User: What surface of the target does this binder cover?

Model: It covers a mostly helical face of the nucleotide exchange factor GrpE from a Gammaproteobacteria bacterium, made of a helical stretch near the N-terminus, another near the C-terminus and the loop that follows. The structures are models, so every effect on binding is a prediction, not a measurement.

User: Here are the sequences, with the nanobody numbered sequentially rather than by an antibody scheme.

Target: MSKRTEYEDSVRQKFAELEQEIDKLKEQLKSAEAELLPEHRAKFEGLHQIQMKAKQKLSDLLEASDEAFEGLQEGIEHYYKAVGNEMMSYQVKRDD

Starting nanobody: QVQLVESGGGLVQAGGSLRLSCAASGSSFRINNMGWYRQAPGKQRDFLAVISDDGDINYADSVKGRFTISRDNAKNTAYLQMNSLKVEDTAVYYCAANTENNVFRLYWGQGTQVTVSS

Computed backbone of the complex, before any changes:
Amino acid sequence: MSKRTEYEDSVRQKFAELEQEIDKLKEQLKSAEAELLPEHRAKFEGLHQIQMKAKQKLSDLLEASDEAFEGLQEGIEHYYKAVGNEMMSYQVKRDD
Amino acid sequence: QVQLVESGGGLVQAGGSLRLSCAASGSSFRINNMGWYRQAPGKQRDFLAVISDDGDINYADSVKGRFTISRDNAKNTAYLQMNSLKVEDTAVYYCAANTENNVFRLYWGQGTQVTVSS
């Protein structure tokens, strides 16, 4: 397996985990009276935009020429860190 | 395994101030973000503030201007300075953190009670 293929597989896995966390947060917002609080609706839309951007970045990486790959790789690493910070502001966790 | 320990909670009069601390330990990986949340009885846990290891800060609108988050990276410790406290700030305050190896895995502290009396 090439180094590029190994990296692509790691990004697929990380973004699959991101999608699962986004889906969980979306369900929590629905259960947290999202229809009554405009900020919850804005959080729902923000999570959707993160999802769409991640899908686009993965698609761009998979379709990239070898020459473009390193630049896209750097952009994905910055995005991953930034998303981790932003996701903390969306936490609406019920006690179990 | 990351462990977070909050301190600094207690009883305070409305209009008063408190400073919360959260110390992180036990991590093999660098602590990336540290944040503060609170939960009042019967309510969901609310986000208050987050600070990145680079010093980027975000606040919930409800606490802007009254609460200040800061951190000491050498001690892996975050602080929440709470000023102009109101009765509605009464809650259990929780610290949370993630690590660089998995930014979606949040570690939580046990919480510290803040009670604001009128």

What does Asn101Thr do in the binder's CDR3?

Model: Asn101 only grazes the target's Tyr80. Predicted affinity is about unchanged. Threonine grazes the same ring, so this side chain probably contributes little.

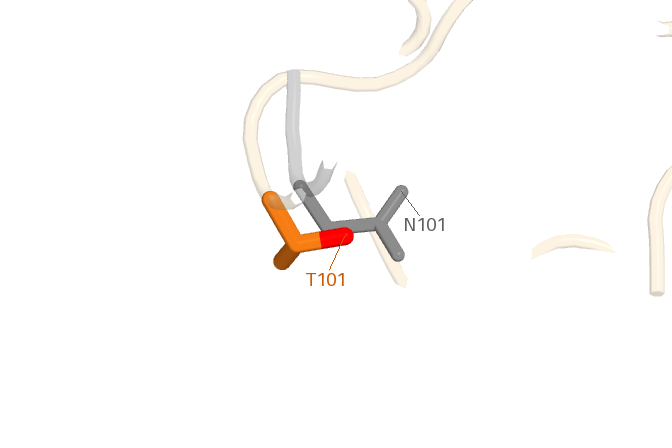
Asn101Thr, with no target residue near enough to draw; close-ups show old side chains in gray, new ones in orange and target residues in blue. In every panel, a dashed line is a polar contact in that particular model; the description keeps to bonds found in a majority of the models.

User: And Ser52Asn in CDR2?

Model: Ser52 lightly brushes the target's Asn85. The mutant is level with the start by the score. Asparagine also reaches the target's Lys81, but makes no firm contact with either.

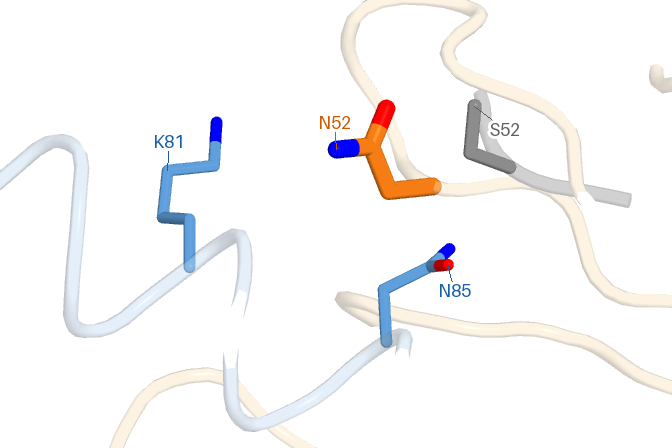
Ser52Asn with the target's Lys81 and Asn85.

User: What about Ala96Tyr in CDR3?

Model: Ala96 hardly touches the target's Met88. The swap is computed to be neutral. Tyrosine packs against Met88 and hydrogen-bonds to its backbone, while the binder's Val103 gains a backbone bond to the target's Tyr80. However, the binder's Tyr37 loses its bond to Met88 and its contact with the target's Gln91, and the binder's Phe47 leaves Met88. Gains and losses seem to cancel.

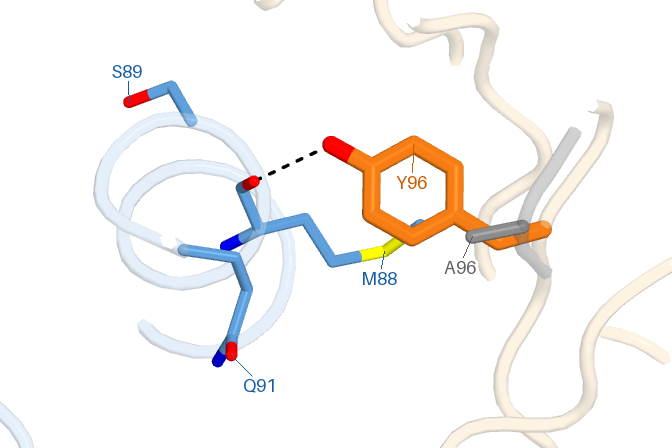
Ala96Tyr with the target's Met88, Ser89 and Gln91.

User: How does Asp54Asn in CDR2 fare?

Model: Asp54 forms a salt bridge with the target's Lys81. Predicted affinity holds steady. The uncharged asparagine has no lasting contact, and the binder's Phe104 slips off the target's Glu21. The bridge looks dispensable, perhaps because the binder's Asp53 pairs with the same lysine.

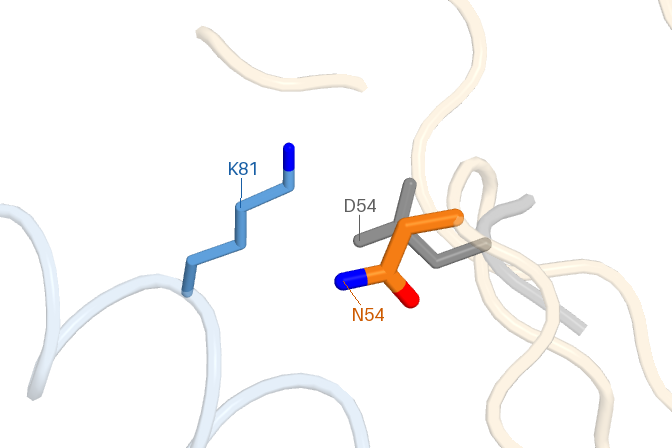
Asp54Asn with the target's Lys81.

User: And Leu106Val in CDR3?

Model: Leu106 rests against the target's Met88 and Gln91. The mutant is expected to bind about as well. The shorter valine keeps only Met88, suggesting that the reach to Gln91 adds little.

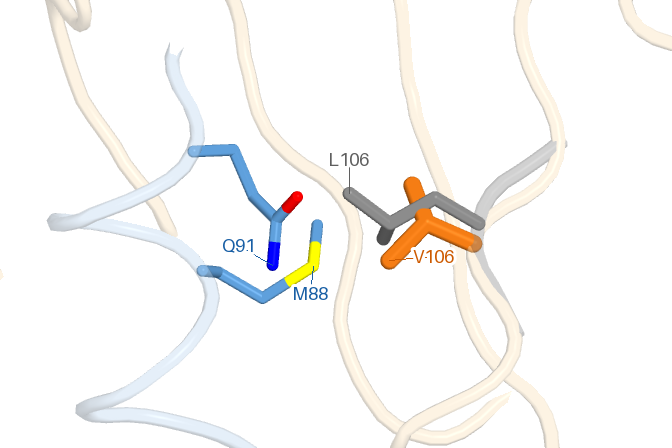
Leu106Val with the target's Met88 and Gln91.

User: What happens with Asp53Tyr in CDR2?

Model: Asp53 is salt-bridged to the target's Lys81. By the score, this is a tie. Tyrosine finds no stable partner, and the binder's Asn33 loses its hydrogen bond to the target's Asn85. Apparently either aspartate can go individually, and the start remains the working design.

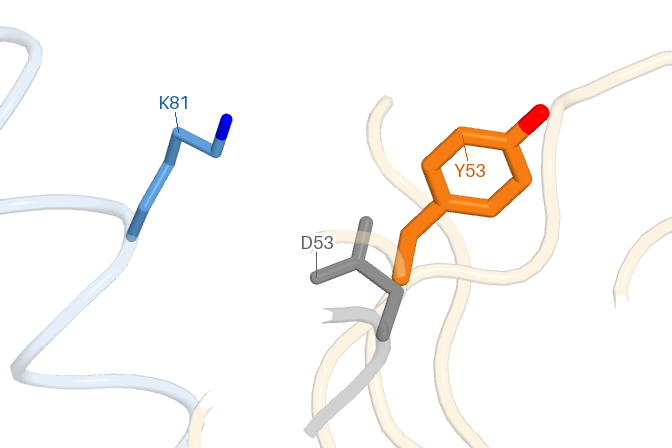
Asp53Tyr with the target's Lys81.

User: What about Phe104Val in CDR3?

Model: Phe104 lies across both helical stretches of the target, touching Glu17, Leu18 and Glu21 on one and Tyr80, Val83 and Met87 on the other. Predicted affinity rises sharply, and this becomes the working design. Valine keeps only the contacts with the first stretch, while the binder's Val103 gains a backbone hydrogen bond to Tyr80. The ring may have been too bulky to let the loop settle, so touching more residues need not mean fitting better.

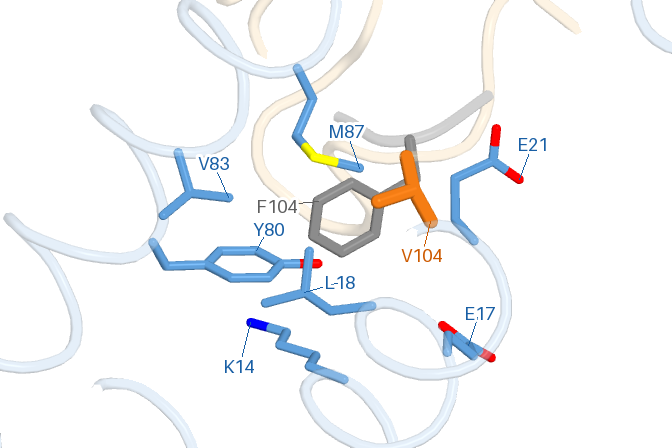
Phe104Val with the target's Lys14, Glu17, Leu18, Glu21, Tyr80, Val83 and Met87.

User: And Gly35Tyr in CDR1?

Model: Gly35 is in faint contact with the target's Met88. The swap is computed to be strongly unfavorable. The mutant has no reliable modeled placement, so its contacts cannot be read. Plausibly the ring fills space that Met88 needs.

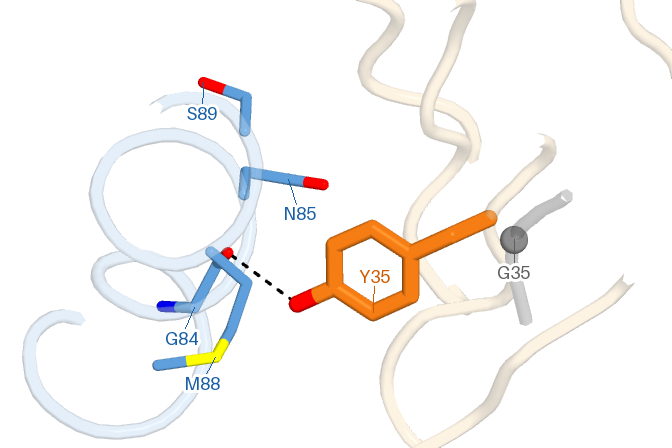
Gly35Tyr with the target's Gly84, Asn85, Met88 and Ser89.

User: What does Ser52Asn do now that Val104 is present?

Model: Ser52 still just brushes the target's Asn85. This time the mutant is inferior by the score. Asparagine brushes the same residue, so the contacts do not explain the drop, but a swap's effect can evidently depend on its background.

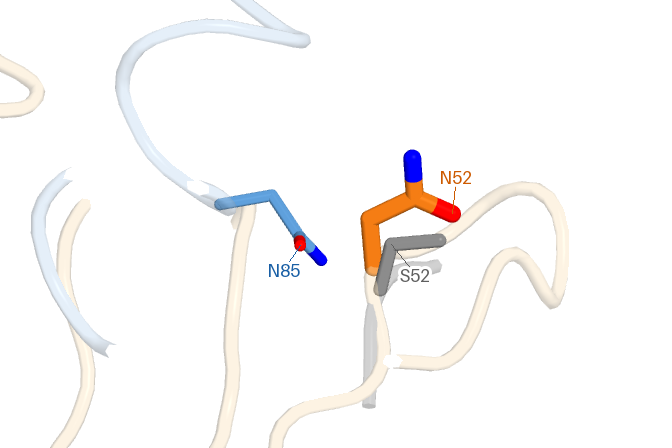
Ser52Asn with the target's Asn85.

User: And Ser52Arg?

Model: It replaces the same serine at the edge of the target's Asn85. Predicted affinity falls. Arginine skims the target's Lys81, Ala82 and Asn85, and the binder's Asp54 loses its bridge to Lys81. A positive charge near that lysine may be unwelcome, though charge cannot explain the asparagine result.

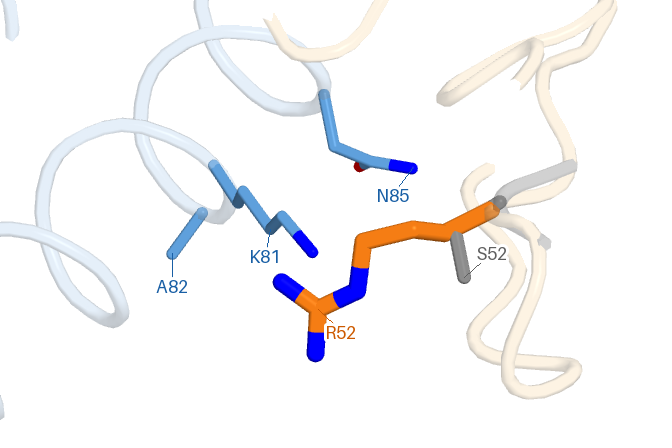
Ser52Arg with the target's Lys81, Ala82 and Asn85.

User: How about Val103Pro in CDR3?

Model: Val103 packs against the target's Tyr80 and Gly84, and its backbone hydrogen-bonds to Tyr80. The mutant is expected to be a much weaker binder. Proline still touches Tyr80 but loses the bond and Gly84. It has no backbone NH and restricts loop shape, either of which could be responsible.

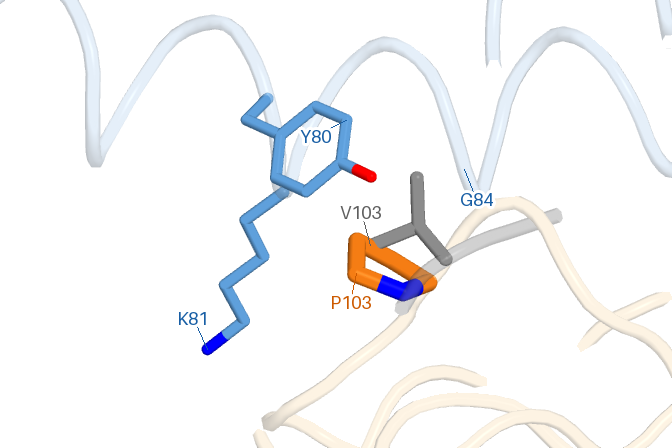
Val103Pro with the target's Tyr80, Lys81 and Gly84.

User: What does Asp54Ala do?

Model: In the working design, Asp54 still pairs with the target's Lys81. The computed effect is negligible. Alanine makes no steady contact, while the binder's framework Arg45 gains packing and a hydrogen bond to the backbone of the target's Lys93. Again the bridge appears optional.

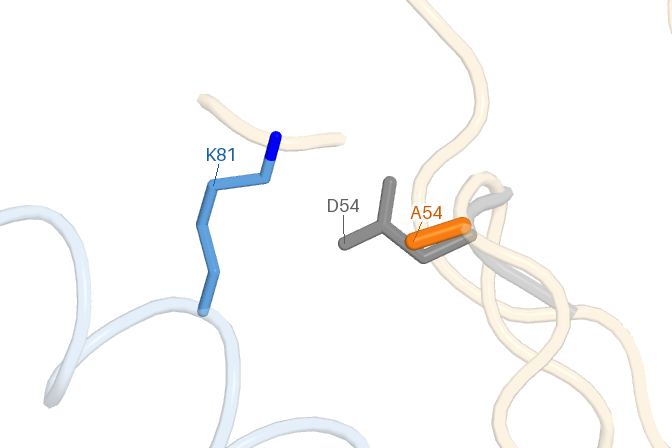
Asp54Ala with the target's Lys81.

User: And Asn33Ala in CDR1?

Model: Asn33 hydrogen-bonds to the target's Asn85 and packs against it and Met88. The swap is computed to be favorable and joins the working design. Alanine keeps the packing on Asn85, the binder's Asn32 gains a hydrogen bond to the backbone of the target's Lys81, and the Asp54 bridge disappears. A smaller side chain may let CDR1 sit closer to the helix.

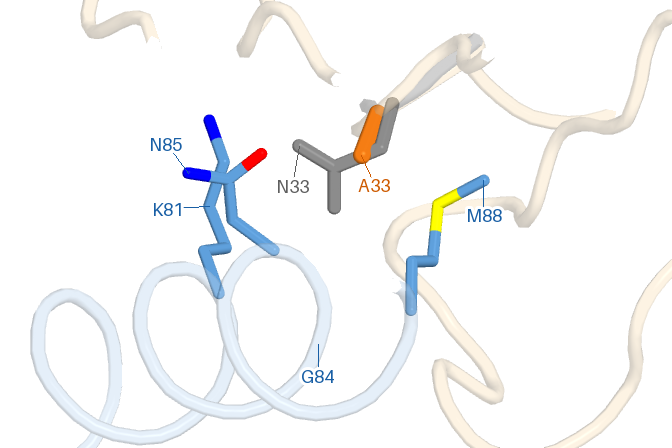
Asn33Ala with the target's Lys81, Gly84, Asn85 and Met88.

User: What about its neighbor, Asn32Phe?

Model: Asn32 packs against the target's Lys81 as well as bonding to its backbone. Predicted affinity falls steeply. Phenylalanine spreads over the target's Lys81, Gly84 and Asn85 but cannot make that bond, and the binder's Ala33 loses Asn85. The ring probably displaces a close polar fit.

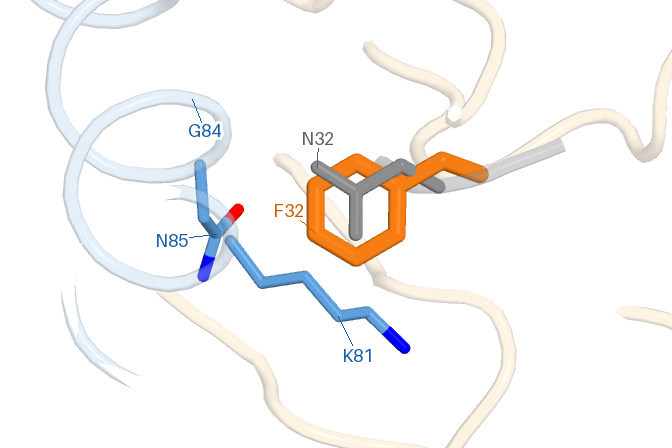
Asn32Phe with the target's Lys81, Gly84 and Asn85.

User: How does Val50Ser/Asn58Lys in CDR2 fare?

Model: Val50 packs against the target's Asn85 and Met88, while Asn58 grazes the target's Ser89. The mutant is superior by the score, and both swaps are carried forward. Ser50 hydrogen-bonds to Asn85 while keeping Met88, Lys58 lies against the target's Glu86, and the binder's Asp56 gains a backbone bond to Asn85. A hydroxyl suits an amide and a lysine suits an acidic neighbor, but neither swap can be credited alone.

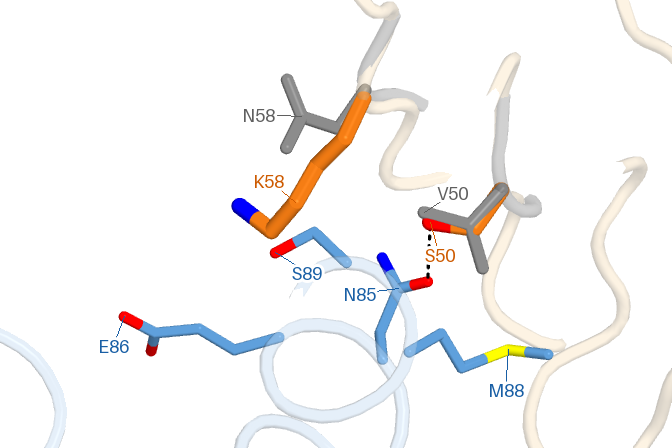
Val50Ser/Asn58Lys with the target's Asn85, Glu86, Met88 and Ser89.

User: And Asn101Ser/Val103Ile in CDR3?

Model: Asn101 skims the target's Lys14 and Tyr80, while Val103 has its backbone bond to Tyr80 and packs there and on Gly84. Predicted affinity hardly moves. Serine skims the same residues, and isoleucine keeps valine's contacts and adds the target's Val83. The binder's Ser50 gains a bond to the Asn85 backbone, but Lys58 leaves Glu86. Unlike proline, isoleucine preserves the backbone bond, which may be why it is tolerated.

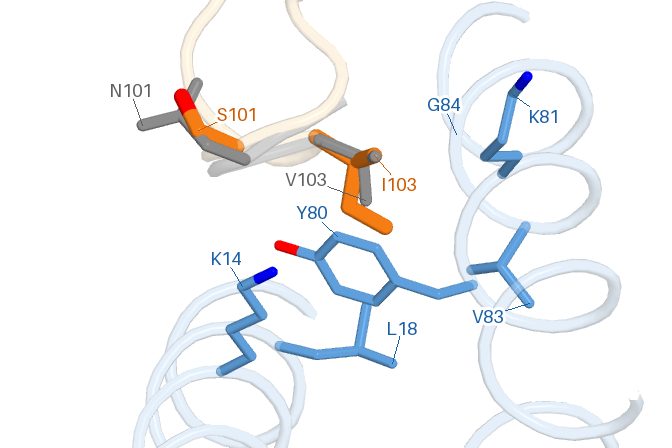
Asn101Ser/Val103Ile with the target's Lys14, Leu18, Tyr80, Lys81, Val83 and Gly84.

User: What about Gly35Asp/Ser50Ala?

Model: Gly35 lies just at the target's Met88, and Ser50 touches Met88 and bonds to Asn85. The pair is computed to be highly unfavorable. Aspartate presses on Met88, and alanine merely grazes Asn85. The binder's Ser52 and Asp56 also lose Asn85, and Lys58 loses Glu86. A charge against a hydrophobic side chain and a missing hydroxyl could each be costly, and their effects cannot be separated.

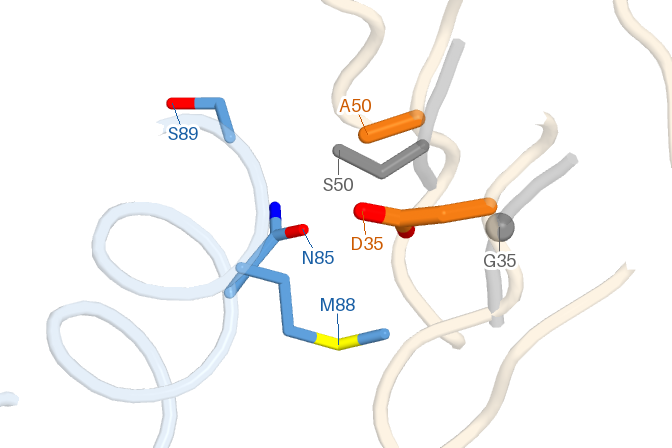
Gly35Asp/Ser50Ala with the target's Asn85, Met88 and Ser89.

User: And Ser52His/Val104Ile?

Model: Ser52 now packs against the target's Asn85. Val104 touches the target's Glu17, Leu18 and Glu21, and its backbone bonds to Gln91. The mutant is expected to be neither a stronger nor a weaker binder. Histidine packs on Lys81 and Asn85 and bonds to the Lys81 backbone, perhaps offsetting the loss of the binder's Asp53 bridge. Isoleucine keeps valine's contacts. In this pairing, at least, position 52 accepts a larger residue.

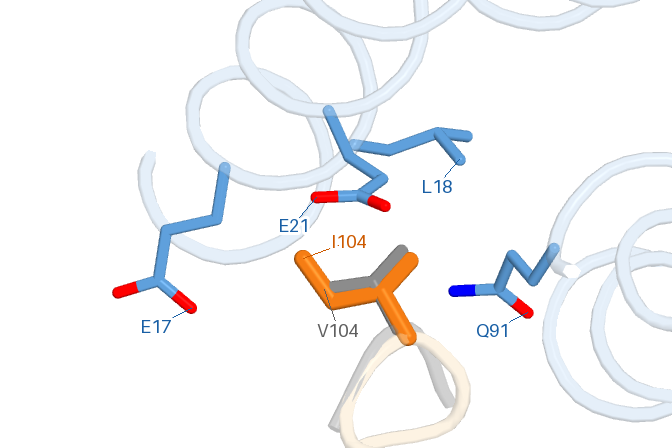
The Val104Ile swap with the target's Glu17, Leu18, Glu21 and Gln91.

User: Which design is best overall?

Model: It is Asn33Ala/Val50Ser/Asn58Lys/Phe104Val, which has a confidently modeled interface and is expected to be a much stronger binder than the start.

Its sequence: QVQLVESGGGLVQAGGSLRLSCAASGSSFRINAMGWYRQAPGKQRDFLASISDDGDIKYADSVKGRFTISRDNAKNTAYLQMNSLKVEDTAVYYCAANTENNVVRLYWGQGTQVTVSS

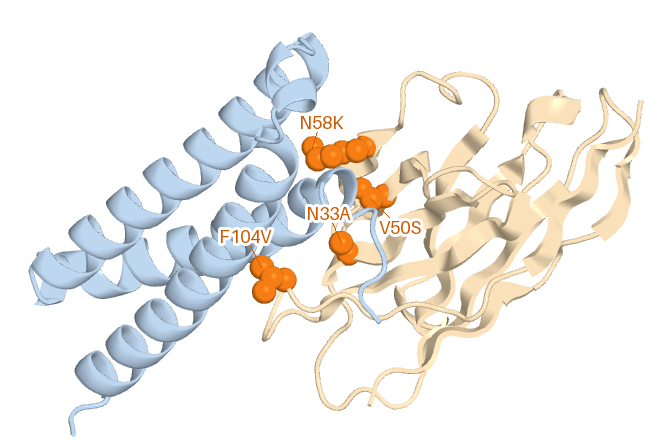
The final complex, with the target in pale blue, the binder in pale orange and side chains that differ from the start as orange spheres.

User: So what does this target want from a binder?

Model: The predictions favor a close fit along the target's helix from Tyr80 to Ser89. In the binder's CDR3, they favor a compact aliphatic residue at 104, against the target's Glu17, Leu18 and Glu21, and valine or probably isoleucine at 103, with its backbone bonded to Tyr80.

In CDR1, they favor asparagine at 32 for the target's Lys81 backbone, alanine at 33 and glycine at 35. The binder's Tyr37, Phe47 and Leu106 surround the target's Met88 with hydrophobic surface. In CDR2, Ser50 and Lys58 are favored as a pair, facing the target's Asn85 and Glu86. The binder's Asp53 and Glu100 form salt bridges with Lys81, though the bridges from 53 and 54 each seem expendable, and position 101 is permissive.

The predictions argue against phenylalanine at 32 or 104, tyrosine at 35, proline at 103, asparagine or arginine at 52 once Val104 is present, and aspartate at 35 combined with alanine at 50.